Scientist: The target is the Tol-Pal system-associated acyl-CoA thioesterase from Gammaproteobacteria: MFRWPISVYYEDTDASGVVYHSNYLNFFERARTEWLKAIGVKQTALLADDLAFVVKKAELNFCRAARFEQNLIVETVVIDLKKASLMFEQKLIDEQGVIYCEAKVLVACISLSRMRPRAIPQNIVQEFKVGS

The starting nanobody, numbered sequentially along its chain, is: QVQLVESGGGLVQAGDSLTLSCAASGRTRSIFLMGWFRQHPGKEREFVASIFWKSGITYYADSVKGRFTISRDDVKNMVYLQMNSLKPEDTAVYYCAAILVLMYSTKASEYDYWGQGTQVTVSS

Colleague: All structures and effects on binding here are computed estimates, untested by experiment.

Scientist: The first design makes the edit F52→Y in the nanobody's CDR2. What does it do?

Colleague: F52 rests against A38, in a target helix. The edit is expected to help, so Y52 is carried forward. Tyrosine keeps the contact with A38, a small residue that leaves room for a flat ring. The added hydroxyl has no evident partner, so the contacts don't explain the gain.

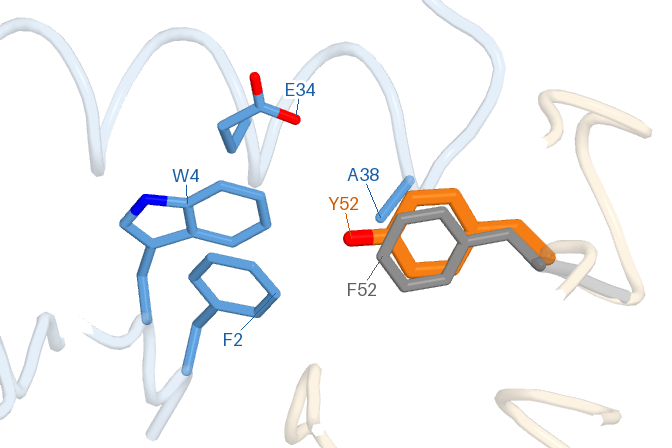
F52→Y near target F2, W4, E34 and A38, with the old side chain in gray, the new one in orange and target residues in blue. Here and below, any dashes link polar atoms that lie close in one sampled model; some don't hold up in repeat predictions, and the text doesn't count them.

Scientist: What about Y52→K?

Colleague: This replaces the ring lying on target A38. The design underperforms badly in silico, and the nanobody no longer has a reliable placement. A flexible, charged chain is probably a poor substitute for a broad ring over alanine's methyl group.

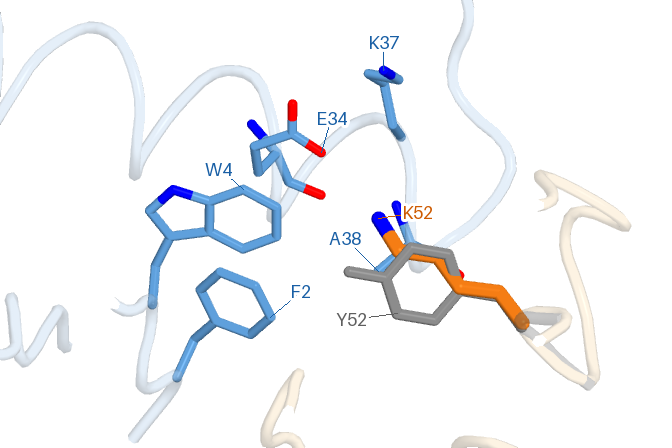
Y52→K overlaid on the earlier pose, with target F2, W4, E34, K37 and A38.

Scientist: Suppose Y52→F comes with L102→V and M103→V in CDR3.

Colleague: Besides Y52's contact with A38, this involves a target strand: L102 touches F2 and forms a backbone-to-backbone hydrogen bond with R3, while M103 leans on R3. The combination is expected to hurt greatly, and no dependable pose emerges. The starting design accommodates F52, so suspicion falls on the shorter, branched valines, though neither is tested alone.

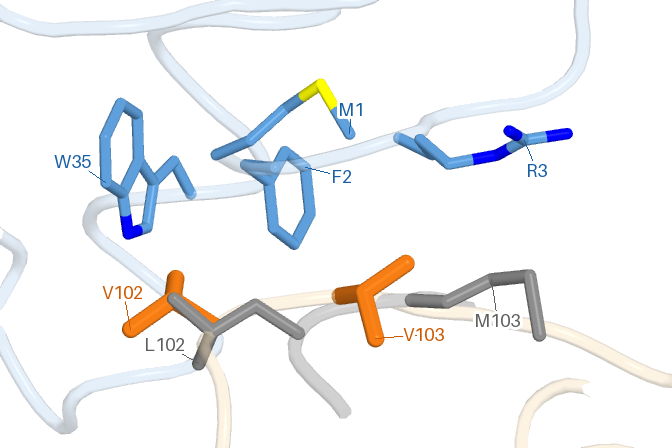
L102→V and M103→V beside target M1, F2, R3 and W35.

Scientist: And Y52→L?

Colleague: Again the edit removes the tyrosine covering target A38. It falls far short of the best design so far in silico, with the binding arrangement uncertain. Leucine is hydrophobic but has no flat face, which suggests that this position needs aromatic shape as well as a nonpolar surface.

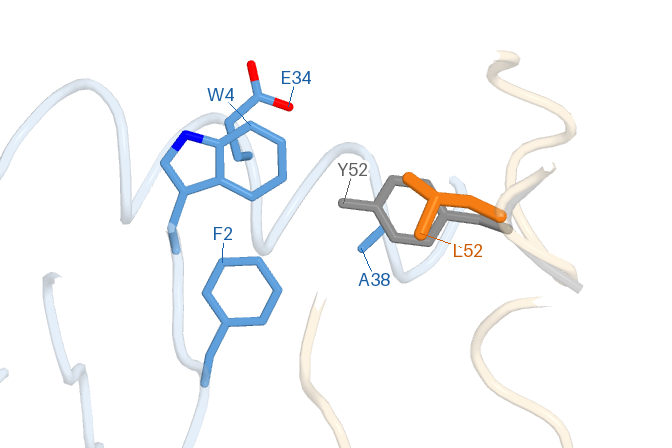
Y52→L with target F2, W4, E34 and A38.

Scientist: Elsewhere in CDR2, how does Y59→E fare?

Colleague: Y59 lies against W4 on the target strand and hydrogen-bonds to E34 on the helix. Glutamate is expected to hurt severely, and the complex cannot be placed with confidence. It likely brings a negative charge up against E34 while giving up much of the surface that meets W4.

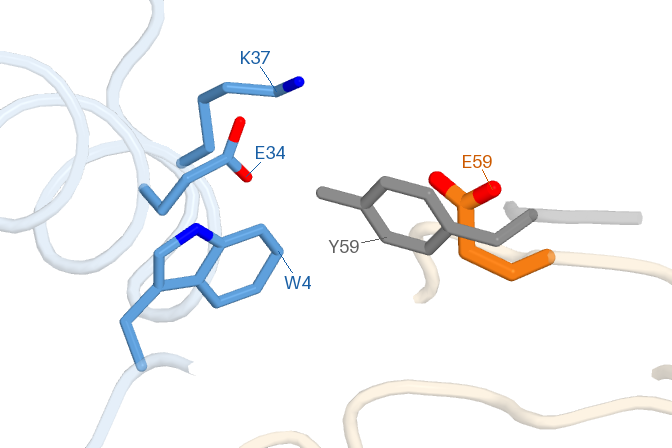
Y59→E near target W4, E34 and K37.

Scientist: What happens with Y59→F?

Colleague: The ring that meets target W4 stays, and the hydroxyl that bonds to E34 goes. In silico, this design underperforms by a wide margin and lacks a trustworthy pose. Since only the hydroxyl differs, the hydrogen bond to E34 appears to be important.

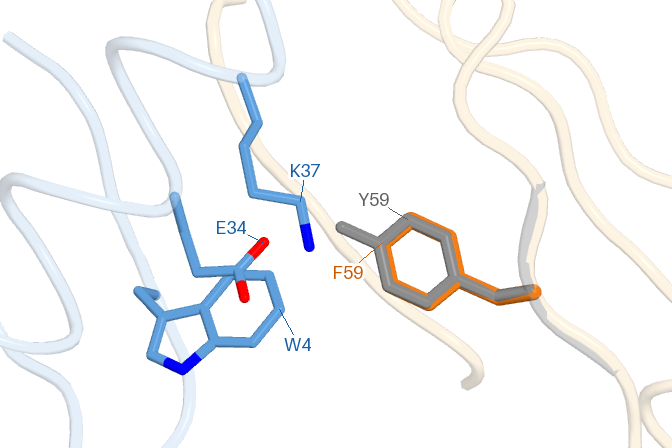
Y59→F superimposed on the earlier pose, with target W4, E34 and K37.

Scientist: Take F32→S in CDR1, together with S55→T and Y59→D in CDR2.

Colleague: F32 touches target F2 and A38, S55 hydrogen-bonds to the backbone of K37, and Y59 engages W4 and E34. Together the edits are expected to hurt a great deal, leaving no convincing complex. Serine gives up a nonpolar ring, threonine adds a methyl near the target backbone, and aspartate may repel E34. Their separate effects are unknown.

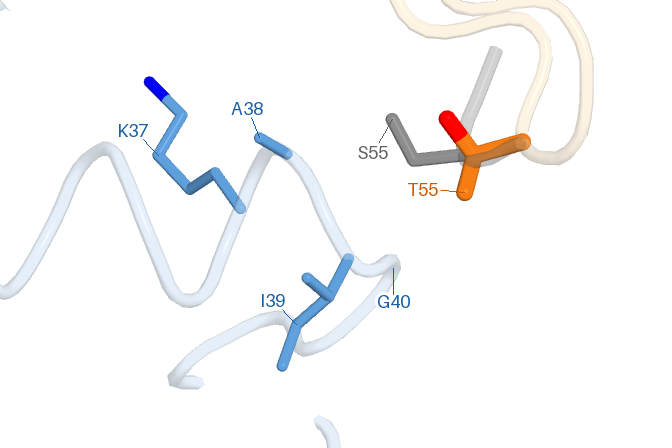
S55→T alongside target K37, A38, I39 and G40.

Scientist: How about Y52→L, K54→V and I57→S, all in CDR2?

Colleague: Y52 covers target A38, K54 lies against E127 and forms a salt bridge with it, and I57 rests on K37. This set heavily underperforms in silico, and its pose is unresolved. Valine cannot make the salt bridge and serine offers little nonpolar surface, but Y52→L is very damaging alone, so neither can be judged here.

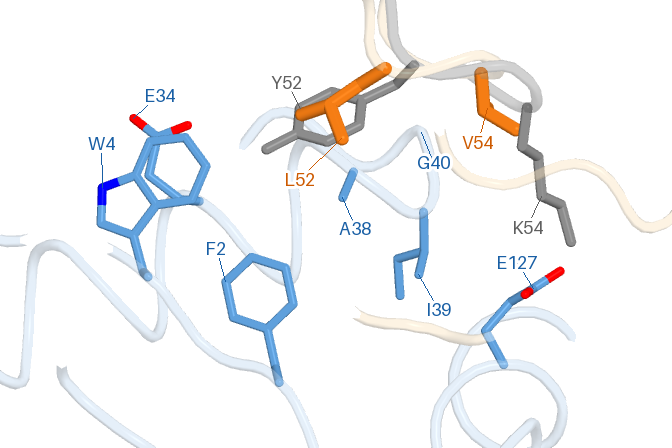
K54→V and Y52→L with target F2, W4, E34, A38, I39, G40 and E127.

Scientist: What does Y59→W do?

Colleague: It puts a larger ring in place of the tyrosine that reaches target W4 and E34. The edit is expected to hurt substantially, and the modelled placement becomes unreliable. Tryptophan can donate a hydrogen bond, but its rigid ring may hold the donor where it cannot reach E34, or may simply be too bulky.

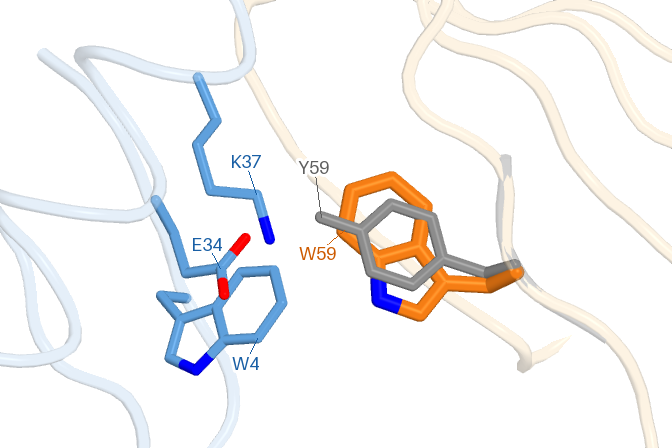
Y59→W laid onto the earlier pose, beside target W4, E34 and K37.

Scientist: Consider M34→F in CDR1, with I57→R and M103→V.

Colleague: The nanobody's M34 makes no consistent contact with the target, while I57 touches K37 and M103 touches R3. The design underperforms sharply in silico, without a credible pose. Arginine might be repelled by K37, valine might not reach along R3, and phenylalanine might disturb the nanobody's own core. No single edit can be blamed.

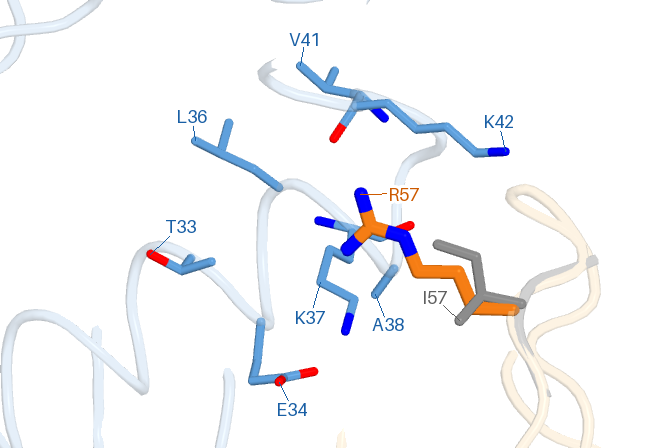
I57→R overlaid on the earlier pose, with target T33, E34, L36, K37, A38, V41 and K42.

Scientist: And the edit L102→I in CDR3?

Colleague: L102 sits against target F2, with its backbone bonded to that of R3. Isoleucine is expected to hurt markedly, and the pose is left in doubt. The two side chains are isomers, so shape is the likely issue: isoleucine branches right beside the backbone, as valine does, and may crowd the close approach to the target strand.

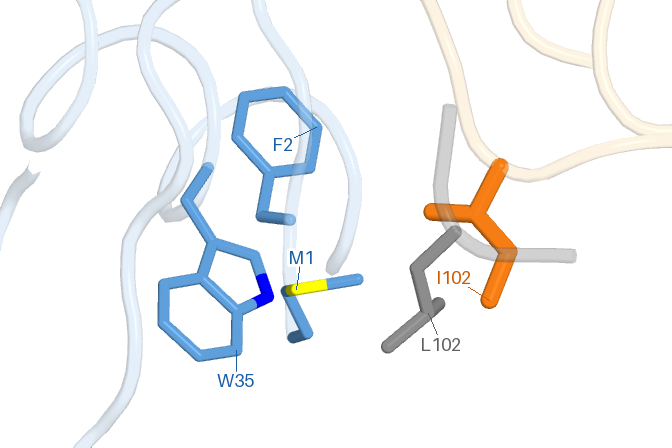
L102→I near target M1, F2 and W35.

Scientist: What comes of combining I57→R, Y59→E and K107→N?

Colleague: I57 meets target K37, Y59 meets W4 and E34, and K107 in CDR3 forms a salt bridge with E95 in a target loop. The result is far below the best design so far in silico, with no well-defined complex. Asparagine lacks the charge to pair with E95, but Y59→E could account for the drop by itself.

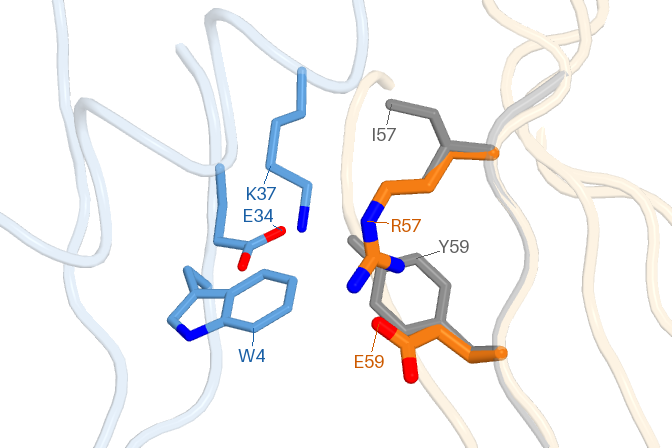
I57→R and Y59→E superimposed on the earlier pose, with target W4, E34 and K37.

Scientist: What about L102→P?

Colleague: This again replaces the leucine that touches target F2 and bonds to the R3 backbone. The design outperforms the best design so far in silico, and P102 is kept along with Y52. Both interactions persist. Proline has no backbone NH, so the bond must use its carbonyl. Its ring may hold CDR3 in a shape suited to the strand, without the protruding branch of isoleucine or valine.

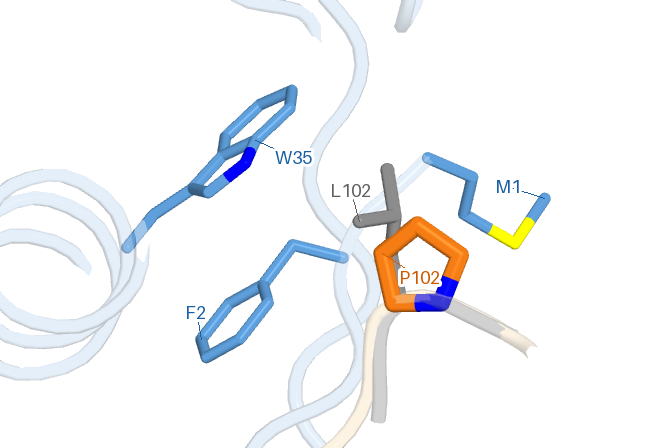
L102→P beside target M1, F2 and W35.

Scientist: How do I57→L, Y59→R and V101→T fare together?

Colleague: In the best design so far, I57 touches target K37 and K42, Y59 contacts W4 and hydrogen-bonds to E34, and V101 in CDR3 has no steady partner on the target. The combination is expected to help, and all three edits are carried forward.

L57 retains K37 but loses K42, and T101 still makes no lasting contact. R59 stays against W4 and forms a salt bridge with E34, although it sits near the like charge of K37. The nanobody's S55 also gains a hydrogen bond to the A38 backbone. Arginine plausibly fits because, like tyrosine, it offers a flat group and a donor that reaches E34, but the gain belongs to the set.

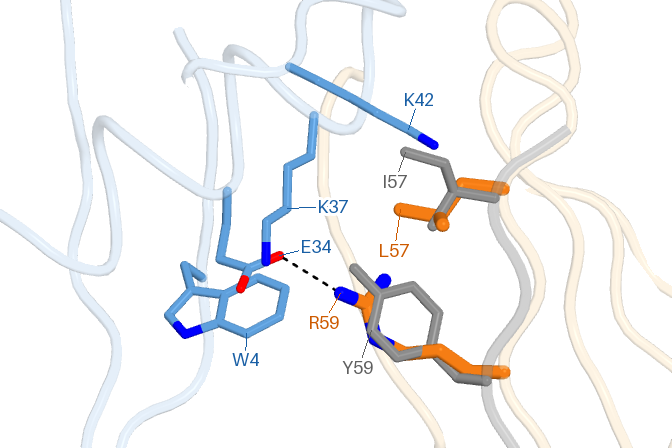
Y59→R and I57→L with target W4, E34, K37 and K42.

Scientist: And Y52→R?

Colleague: Y52 still rests on target A38. Arginine is expected to hurt considerably, with no secure placement for the nanobody. As with lysine, a long charged chain probably cannot cover this nonpolar spot as an aromatic ring does. The edit is dropped.

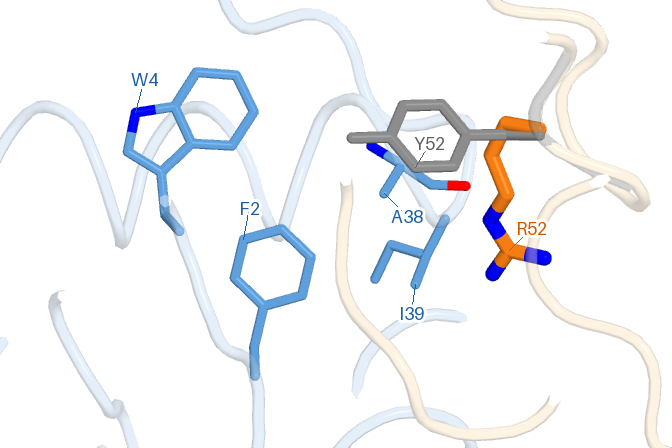
Y52→R laid onto the earlier pose, with target F2, W4, A38 and I39.

Scientist: Which design is best overall?

Colleague: The one carrying F52→Y, I57→L, Y59→R, V101→T and L102→P. It far outperforms the starting nanobody in silico, and its interface is predicted with confidence.

Its sequence is: QVQLVESGGGLVQAGDSLTLSCAASGRTRSIFLMGWFRQHPGKEREFVASIYWKSGLTRYADSVKGRFTISRDDVKNMVYLQMNSLKPEDTAVYYCAAILTPMYSTKASEYDYWGQGTQVTVSS

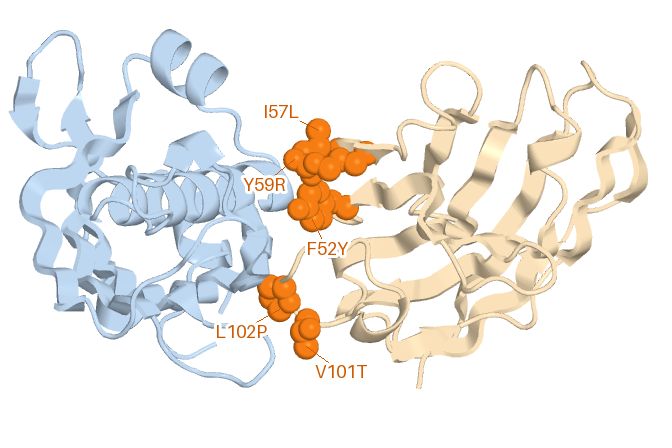
The whole final complex, with the target in pale blue, the nanobody in pale orange and side chains that differ from the start as orange spheres.

Scientist: So what does this target want from a binder?

Colleague: The predictions favor a binder that spans the target strand from F2 to P5 and the helix from E34 to I39. Nanobody position 52 does best with an aromatic ring over A38, preferably tyrosine. Position 59 favors a side chain that lies against W4 and donates a hydrogen bond to E34: tyrosine, or arginine in the company of L57 and T101. At 102, proline is preferred to leucine for meeting F2 while the backbone pairs with R3.

Other modelled contacts support these, though their individual value is untested. F32 covers target F2 and A38, L57 rests on K37, and S55 bonds to the backbone of K37 and A38. M103 lies along R3, while Y104 pairs with the R3 backbone and touches W4 and P5. K54, which also touches I39, and K107 supply positive charges for target E127 and E95, respectively.

The predictions argue against leucine, lysine or arginine at 52, against acidic residues, phenylalanine or tryptophan at 59, and against isoleucine, and possibly valine, at 102.